The starting design is a nanobody (VHH) that lies across the strands of bacterial small ribosomal subunit protein bS16, using its CDR loops and part of its framework. All structures and outcomes here are computed rather than measured, and real binding may differ.

Target sequence: MIAIRLSRFGRKNAPFYRIIAVDSTKRQGGTFLEILGTWNPIKKELKIKNEELKIWVGKGAQISAAVKKLLKK

Starting nanobody: ELQLVESGGGLVQAGGSLTVSCAASGRTDSIYSMGWSRQAPGKERELVAGINRYGSARYADTVKGRFTISRDNAKNTLYLQMNSLKPEDTAMYYCAALTRLSPDEDQEYWGQGTQVTVSG

Structure prediction before any mutation:
């Protein structure tokens, strides 16, 4: 099952985020598949590769609650 | 705290081979996936290969059949064997690790990178 998740990058006091695709398995864990975008909460700037996101969603990828909240903004 | 250090980059002729390595230290038991990305000047960073803790690997189409990712769990070291190198493989290669921070959020860790230059 493929998930579209929020990942944290950067320093604790200056967080920066990516939107990523991860291939989850039944044995726990997953495989890092693709970087789909960035979220800068300081600048309030969201950048998403919409075409790639649509491809993953078309293959059945599940968008996490955290990413869904960002997309509605 | 988790640290990643890449090594093994260099200059290689087109058609050649090179292996890059990534040594992980610190809280390595929390890593659920590792991978290699690359970034050429003026381009966005792209993931080229990923591997989970059980050895299941995935590759970008641009490197499939030429690159092999592997890990040595005893040494906490990640490898990328690169064969049939092309000038377009020239980039800074970064090691990445993912840990699960919460049900909704992961934490990324990255190394400083190792340069691979392929001359044609």
């Amino acid at each position: 099952m493929i998930a579209i998740r929020l990942s944290r990058f950067g320093r604790k006091n200056a967080p920066f985020y990516r939107i990523i695709a991860v291939d989850s398995t039944k044995r726990q864990g997953g495989t890092f598949l693709e970087i789909l975008g960035t979220w800068n909460p300081i600048k309030k700037e969201l950048k998403i590769k919409n075409e790639e996101l649509k491809i993953w969603v078309g293959k059945g990828a599940q968008i996490s609650a955290a990413v869904k909240k960002l997309l509605k903004k | 705290e988790l640290q990643l250090v890449e090594s093994g980059g260099g200059l290689v002729q087109a058609g050649g081979s090179l292996t890059v390595s990534c040594a992980a230290s610190g809280r390595t038991d929390s890593i659920y996936s590792m991978g290699w990305s690359r970034q050429a000047p003026g381009k966005e960073r792209e993931l080229v290969a990923g591997i989970n803790r059980y050895g299941s690997a995935r590759y970008a189409d641009t490197v499939k059949g030429r690159f092999t990712i592997s890990r040595d769990n005893a040494k906490n070291t990640l490898y990328l064997q690169m064969n049939s190198l092309k000038p377009e493989d020239t980039a800074m290669y970064y090691c990445a690790a993912l840990t699960r921070l919460s049900p909704d959020e992961d934490q990324e860790y990255w190394g400083q990178g190792t340069q691979v230059t392929v001359s044609g």

Residues are numbered sequentially along each chain, not by an antibody scheme. In the binder's CDR3, D106 and E108 form backbone hydrogen bonds with the target strand carrying L6 and R8, and salt bridges with target R5 and R18 respectively. Binder L47, L98 and W110 gather around target F32. In CDR1, Y32 rests on target G29 and G30, and S33 hydrogen-bonds to the backbone of target G30 and F32. Each mutant is made from, and compared with, the best design so far, called the incumbent.

With R to F at position 100, is predicted binding tightened or loosened? Loosened, by the look of it. In CDR3, R100 packs against target R5 despite their shared positive charge, whereas phenylalanine only grazes it. Removing an apparent repulsion does not seem to make up for whatever the arginine provides.

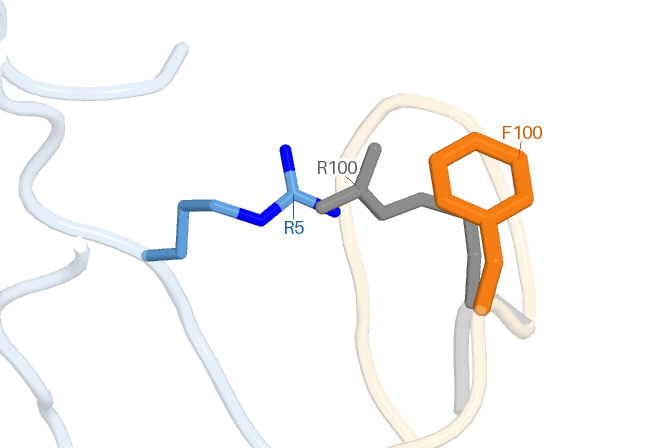
R to F at position 100 beside target R5, with the old side chain gray, the new one orange and target residues blue. These views use one predicted model apiece and draw its polar contacts as dashes; only those that persist from model to model count as bonds in the text.

Does E to D at position 108 reduce the binder's modelled hold on the target? No, the hold becomes firmer, and this mutant becomes the incumbent. The CDR3 aspartate keeps the salt bridge to target R18 and the hydrogen bonds to target S7 and R8, and adds a backbone hydrogen bond to S7. Binder W110 gains contact with target I35, while R100 stops packing on target R5. An acid shorter by one methylene may let the loop settle closer to the strand.

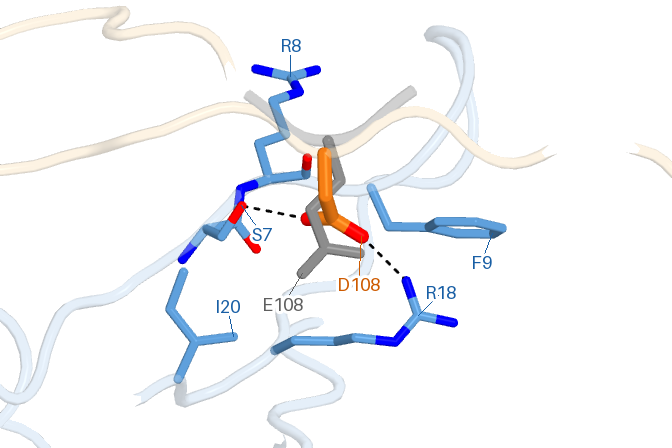
E to D at position 108, with target S7, R8, F9, R18 and I20.

Does the mutant with R to N at position 100 gain or lose predicted affinity? It loses a great deal. The incumbent's R100 merely sits near target R5, yet with asparagine the binder cannot be placed reliably. The contacts do not explain so large a loss.

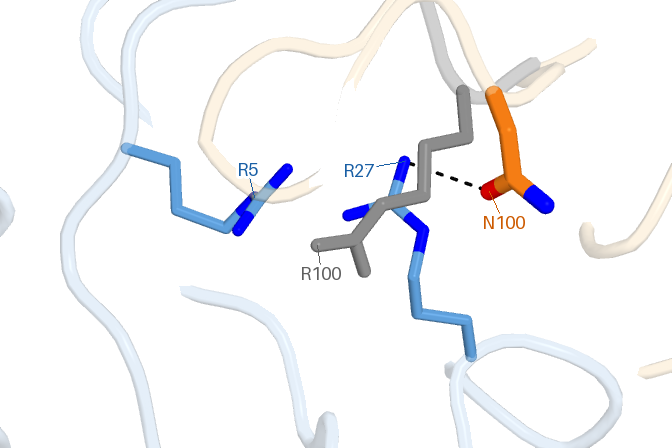
R to N at position 100, with target R5 and R27.

Is the interaction likely to be reinforced by R to T at position 53 and S to G at position 56? No, it is predicted to stay about as it is, and the incumbent stands. Before and after, these CDR2 positions only brush target Q28 and T31 respectively, so they probably have little to lose. Binder L101 also stops packing on target R8, at no evident net cost.

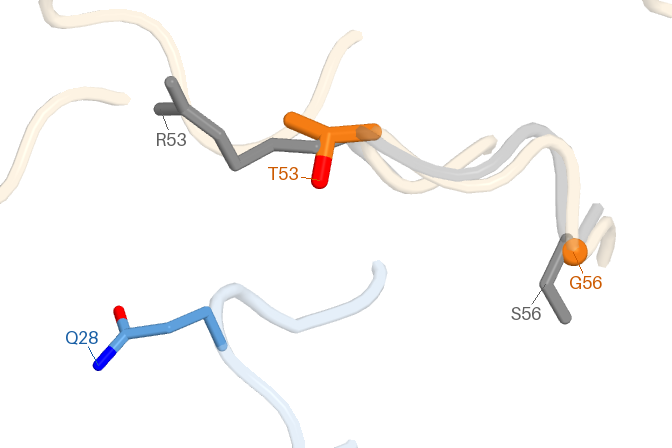
R to T at position 53 and S to G at position 56, with target Q28.

Would swapping the incumbent for the mutant with L to Y at position 98 improve the design? No, the prediction is a large setback. L98 in CDR3 nestles against target I20 and F32, and the mutant has no dependable pose. Tyrosine is probably too bulky, or too polar at its tip, for this hydrophobic spot.

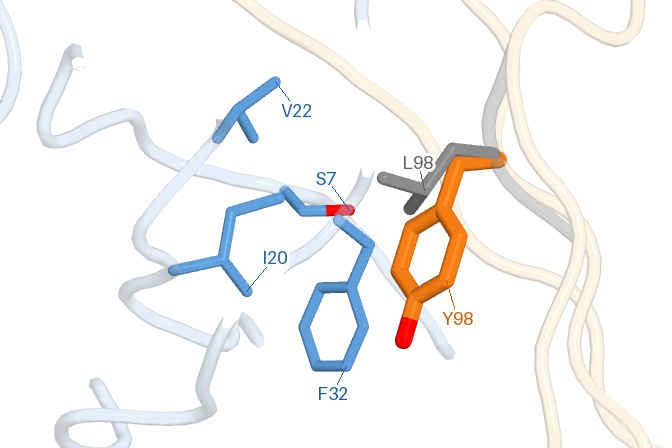
L to Y at position 98, with target S7, I20, V22 and F32.

With S to Y at position 33, is modelled binding tighter or looser? Looser, it appears. The incumbent's S33 touches target T31 and hydrogen-bonds to the backbone of target F32. Tyrosine packs on both but gives up the bond. Binder N52 also loses contact with T31, and binder A96 and W110 with F32, suggesting that the ring wedges its neighbours away.

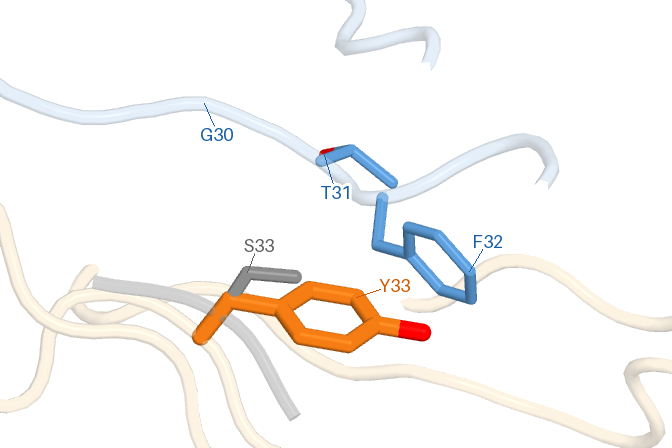
S to Y at position 33, with target G30, T31 and F32.

Do D to V at position 104 and D to T at position 106 reduce the expected hold? Yes, severely. Binder D104 only skims the target, but D106 forms a salt bridge with target R5 and pairs with the backbone of target L6 and R8. No convincing complex emerges for the mutant. Losing D106 is the likelier cause, though the two substitutions are not separated.

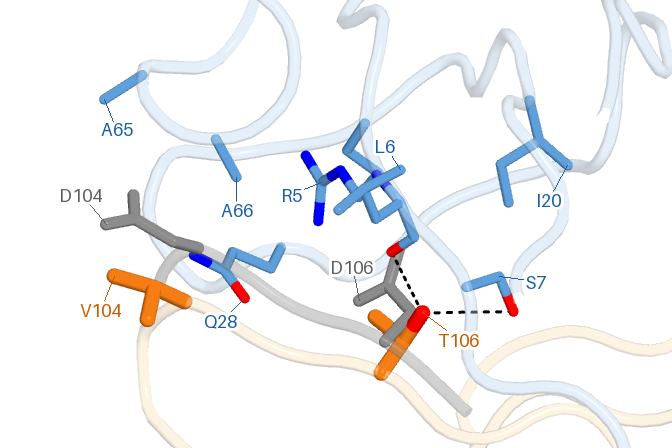
D to V at position 104 and D to T at position 106, with target residues including R5, L6, S7 and A66.

Is predicted affinity gained or lost with S to A at position 33 and D to E at position 108? It is lost, by a wide margin. Alanine has no hydroxyl to bond to the backbone of target F32. Glutamate keeps the salt bridge to target R18 but drops the extra backbone bond to target S7, and binder W110 comes off target F32 and I35. Glutamate has already proved the poorer acid here, so alanine's share of the loss is uncertain.

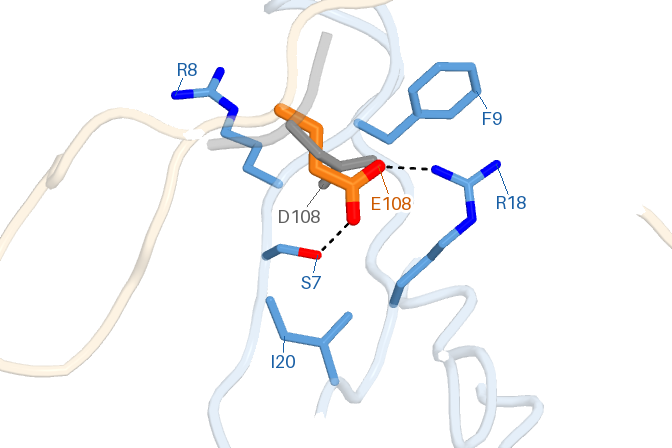
D to E at position 108, with target S7, R8, F9, R18 and I20.

Is G to Y at position 50 likely to reinforce the interaction? No, it is predicted to undermine it. This CDR2 glycine hardly meets target T31 and F32. Tyrosine packs on F32, and new contacts appear elsewhere, but binder S33 loses its hydrogen bond and packing, and binder A96 leaves F32. The ring seems to crowd out a better arrangement.

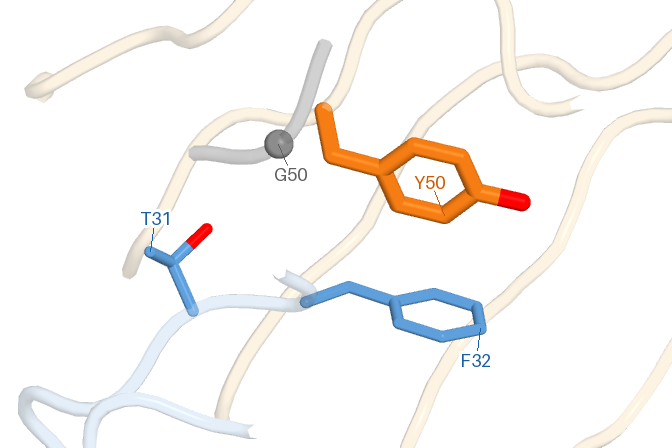
G to Y at position 50, with target T31 and F32.

Would the mutant with S to G at position 33 improve on the incumbent? No, it is a major setback in the prediction. Serine's contact with target T31 and its bond to target F32 both vanish, leaving a faint touch on target G30, and binder N52 also loses T31. With larger and smaller replacements both faring worse, the small hydroxyl appears to matter.

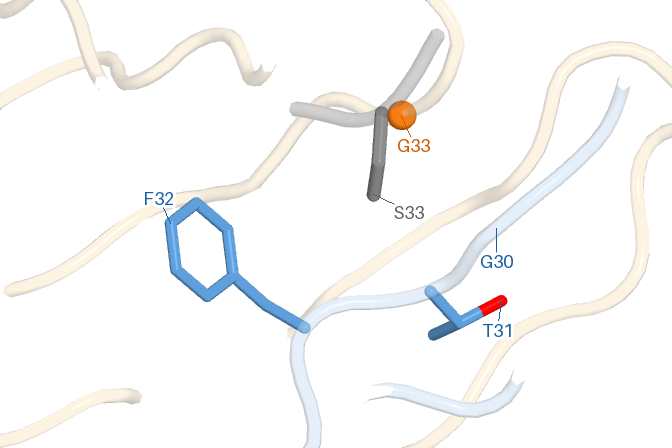
S to G at position 33, with target G30, T31 and F32.

With G to Y at position 50 and Q to F at position 107, is computed binding tightened or loosened? Greatly loosened. In the incumbent, G50 lies near target F32, and Q107 in CDR3 leans on target R8. The mutant's placement is too uncertain to give contacts. Tyrosine alone costs less, so the phenylalanine probably adds harm, at least in this pairing.

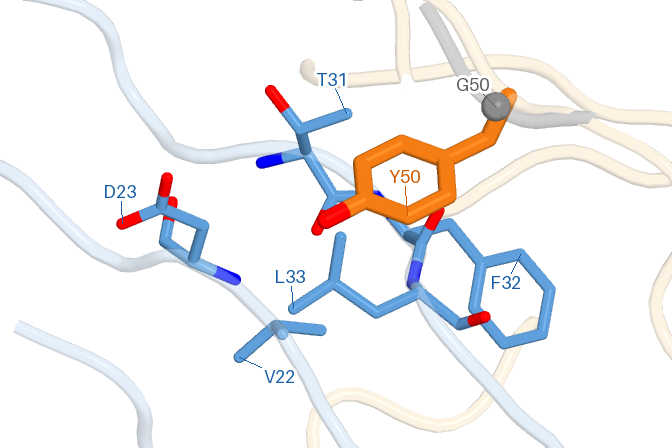
G to Y at position 50, laid onto the earlier design's pose, with target V22, D23, T31, F32 and L33.

Do Y to F at position 54 and L to V at position 98 weaken the predicted hold? Yes, sharply. Position 54 in CDR2 gives up a marginal contact with target Q28, while V98 still meets target F32 but no longer reaches target I20. The shorter valine may underfill the hydrophobic patch, although neither substitution is tested alone.

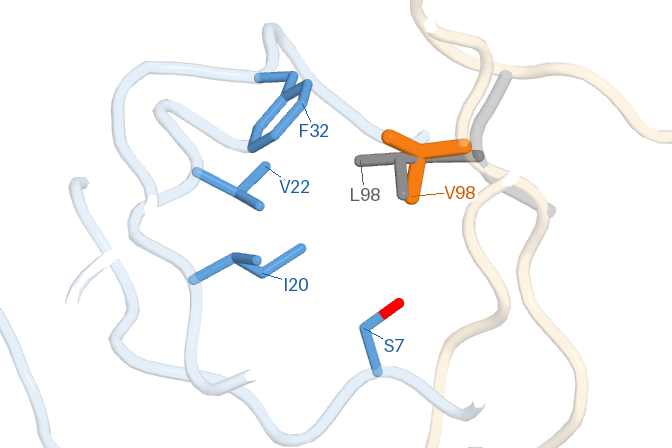
L to V at position 98, with target S7, I20, V22 and F32.

Does the mutant with S to D at position 102 and D to L at position 104 gain or lose expected affinity? It loses affinity. In CDR3, the backbone hydrogen bond from S102 to target R5 disappears, and L104 finds no firm packing. An acid near R5 might look attractive, but D102 forms no salt bridge. Either substitution could be shifting the loop.

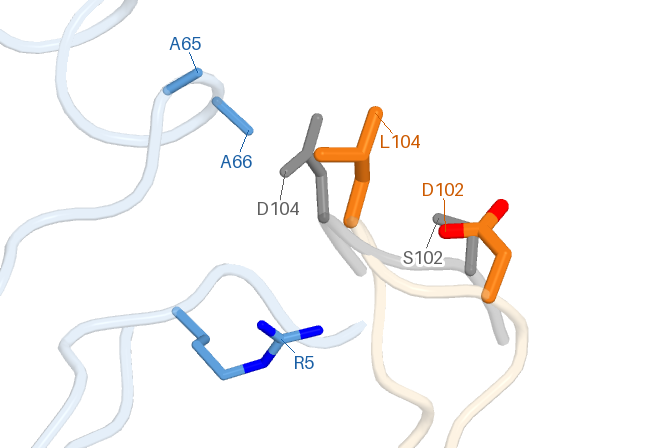
S to D at position 102 and D to L at position 104, with target R5, A65 and A66.

Is the modelled interaction reinforced by R to G at position 100? No, it is badly undermined. Glycine removes the like charge beside target R5, yet no trustworthy pose remains. Since phenylalanine costs less than asparagine or glycine, a large side chain may help shape CDR3, though the contacts do not show this.

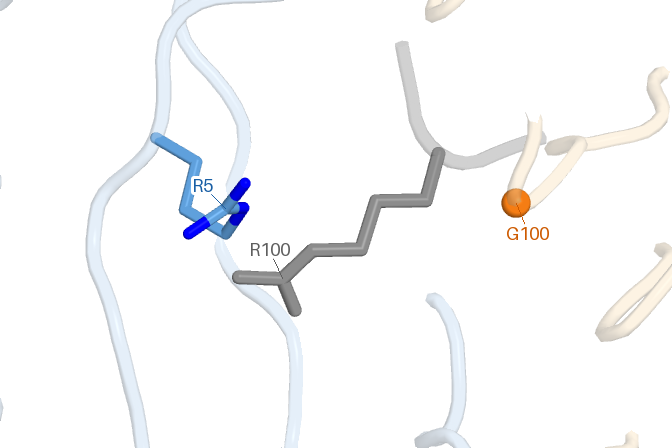
R to G at position 100, laid onto the earlier design's pose, with target R5.

Would adopting Y to A at position 32 and R to H at position 53 improve the design? No, a large setback is predicted. Binder Y32 covers target G29 and G30, whereas R53 scarcely reaches target Q28, and the mutant cannot be docked with confidence. Glycines expose flat backbone that suits an aromatic ring, so losing Y32 is the more plausible cause, though it is not isolated.

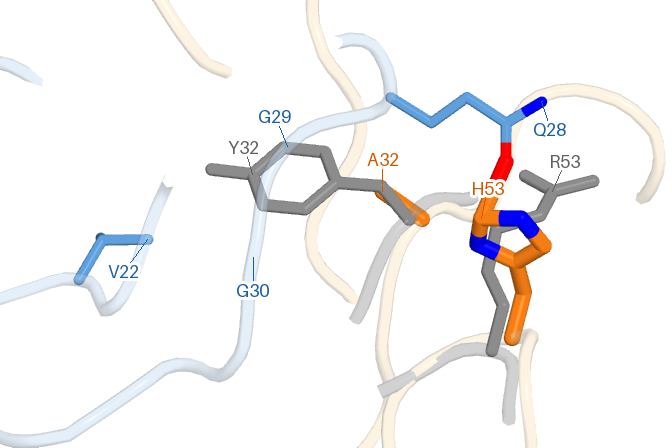
Y to A at position 32 and R to H at position 53, with target V22, Q28, G29 and G30.

With P to Y at position 103 and E to L at position 105, is predicted binding tightened or loosened? Tightened greatly, and this mutant becomes the incumbent. Where E105 in CDR3 made only glancing contacts, leucine packs against target L6, S7 and Y17. Position 103 keeps its backbone hydrogen bond to target R5. Binder D104 now rests on target A66, and Q107 gains a hydrogen bond to target R8. A nonpolar side chain plausibly suits the L6 and Y17 surface, but replacing proline may also relax the loop, so the credit belongs to the pair.

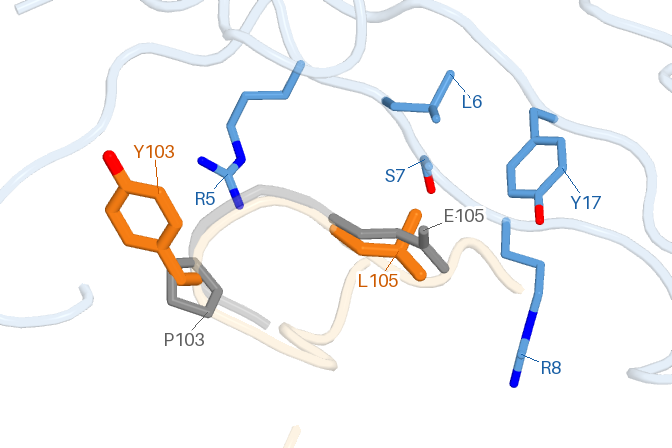
P to Y at position 103 and E to L at position 105, with target R5, L6, S7, R8 and Y17.

Do S to F at position 102 and D to L at position 104 reduce the computed hold? Yes, by a lot. Binder S102 now only grazes target R5, while D104 sits against A66 in a target helix. The mutant has no reliable pose to inspect, but this stretch of loop may tolerate two bulky nonpolar groups poorly.

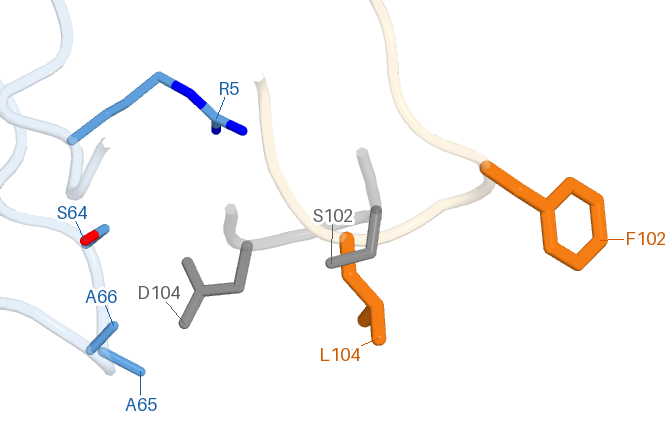
S to F at position 102 and D to L at position 104, laid onto the earlier design's pose, with target R5, S64, A65 and A66.

Does the mutant with S to A at position 33 and Q to R at position 107 gain or lose modelled affinity? It loses heavily. Alanine again forfeits the bond to target F32. Arginine trades glutamine's packing and hydrogen bonds with target R8 for a bond to the backbone of target G10, and brings positive charge to an already basic region. Both substitutions may contribute.

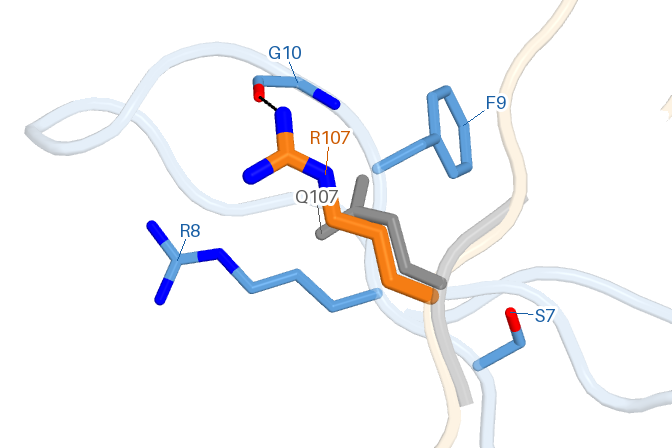
Q to R at position 107, with target S7, R8, F9 and G10.

Is the interaction likely to be reinforced by R to E at position 53 and L to I at position 105? No, it is predicted to be much weaker. Position 53 stays on the fringe. Isoleucine keeps leucine's contact with target L6 but misses target S7 and Y17, and binder D104 leaves target A66. Branching nearer the backbone may fit poorly here, though the charge reversal at position 53 could also matter.

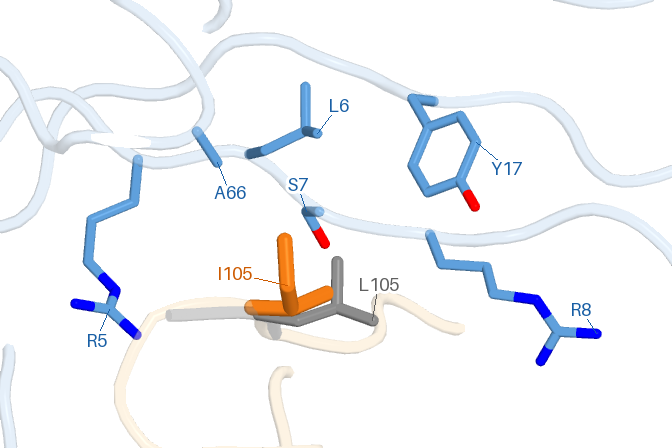
L to I at position 105, with target R5, L6, S7, R8, Y17 and A66.

The best design overall carries E to D at position 108, P to Y at position 103 and E to L at position 105. It is predicted to be far better than the start, with a confidently modelled interface.

Final nanobody: ELQLVESGGGLVQAGGSLTVSCAASGRTDSIYSMGWSRQAPGKERELVAGINRYGSARYADTVKGRFTISRDNAKNTLYLQMNSLKPEDTAMYYCAALTRLSYDLDQDYWGQGTQVTVSG

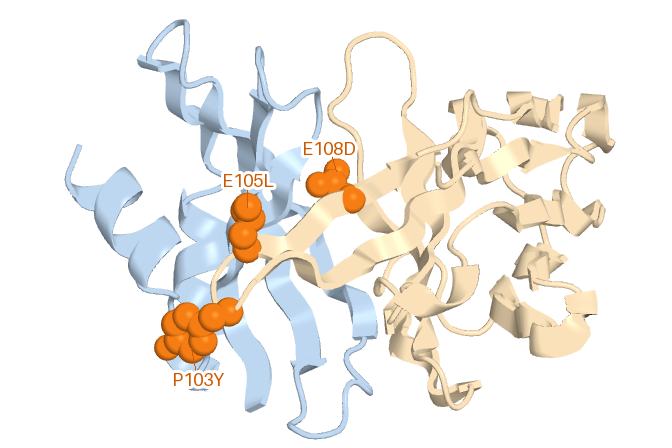
The whole final complex, with the target pale blue, the binder pale orange and side chains that differ from the start as orange spheres.

Against this target, the predictions favor a CDR3 that pairs its backbone with the strand from target R5 to R8. They favor acids at binder positions 106 and 108 to meet target R5 and R18, with aspartate preferred to glutamate at 108. Leucine at 105, introduced together with tyrosine at 103, covers target L6 and Y17, and glutamine at 107 bonds to target R8. Around target F32, the favored binder has leucine at 98, a small hydrogen-bonding serine at 33 and glycine at 50, supported by framework L47 and W110, while its Y32 rests on target G30.

The predictions argue against tyrosine at binder positions 33, 50 or 98, against stripping the hydroxyl from S33, and against replacing R100 merely because it lies near a like charge. Nonpolar replacements for binder D104 also fare poorly, though they appear only alongside other substitutions. Added packing seems to help when the existing hydrogen bonds to the target's backbone survive it.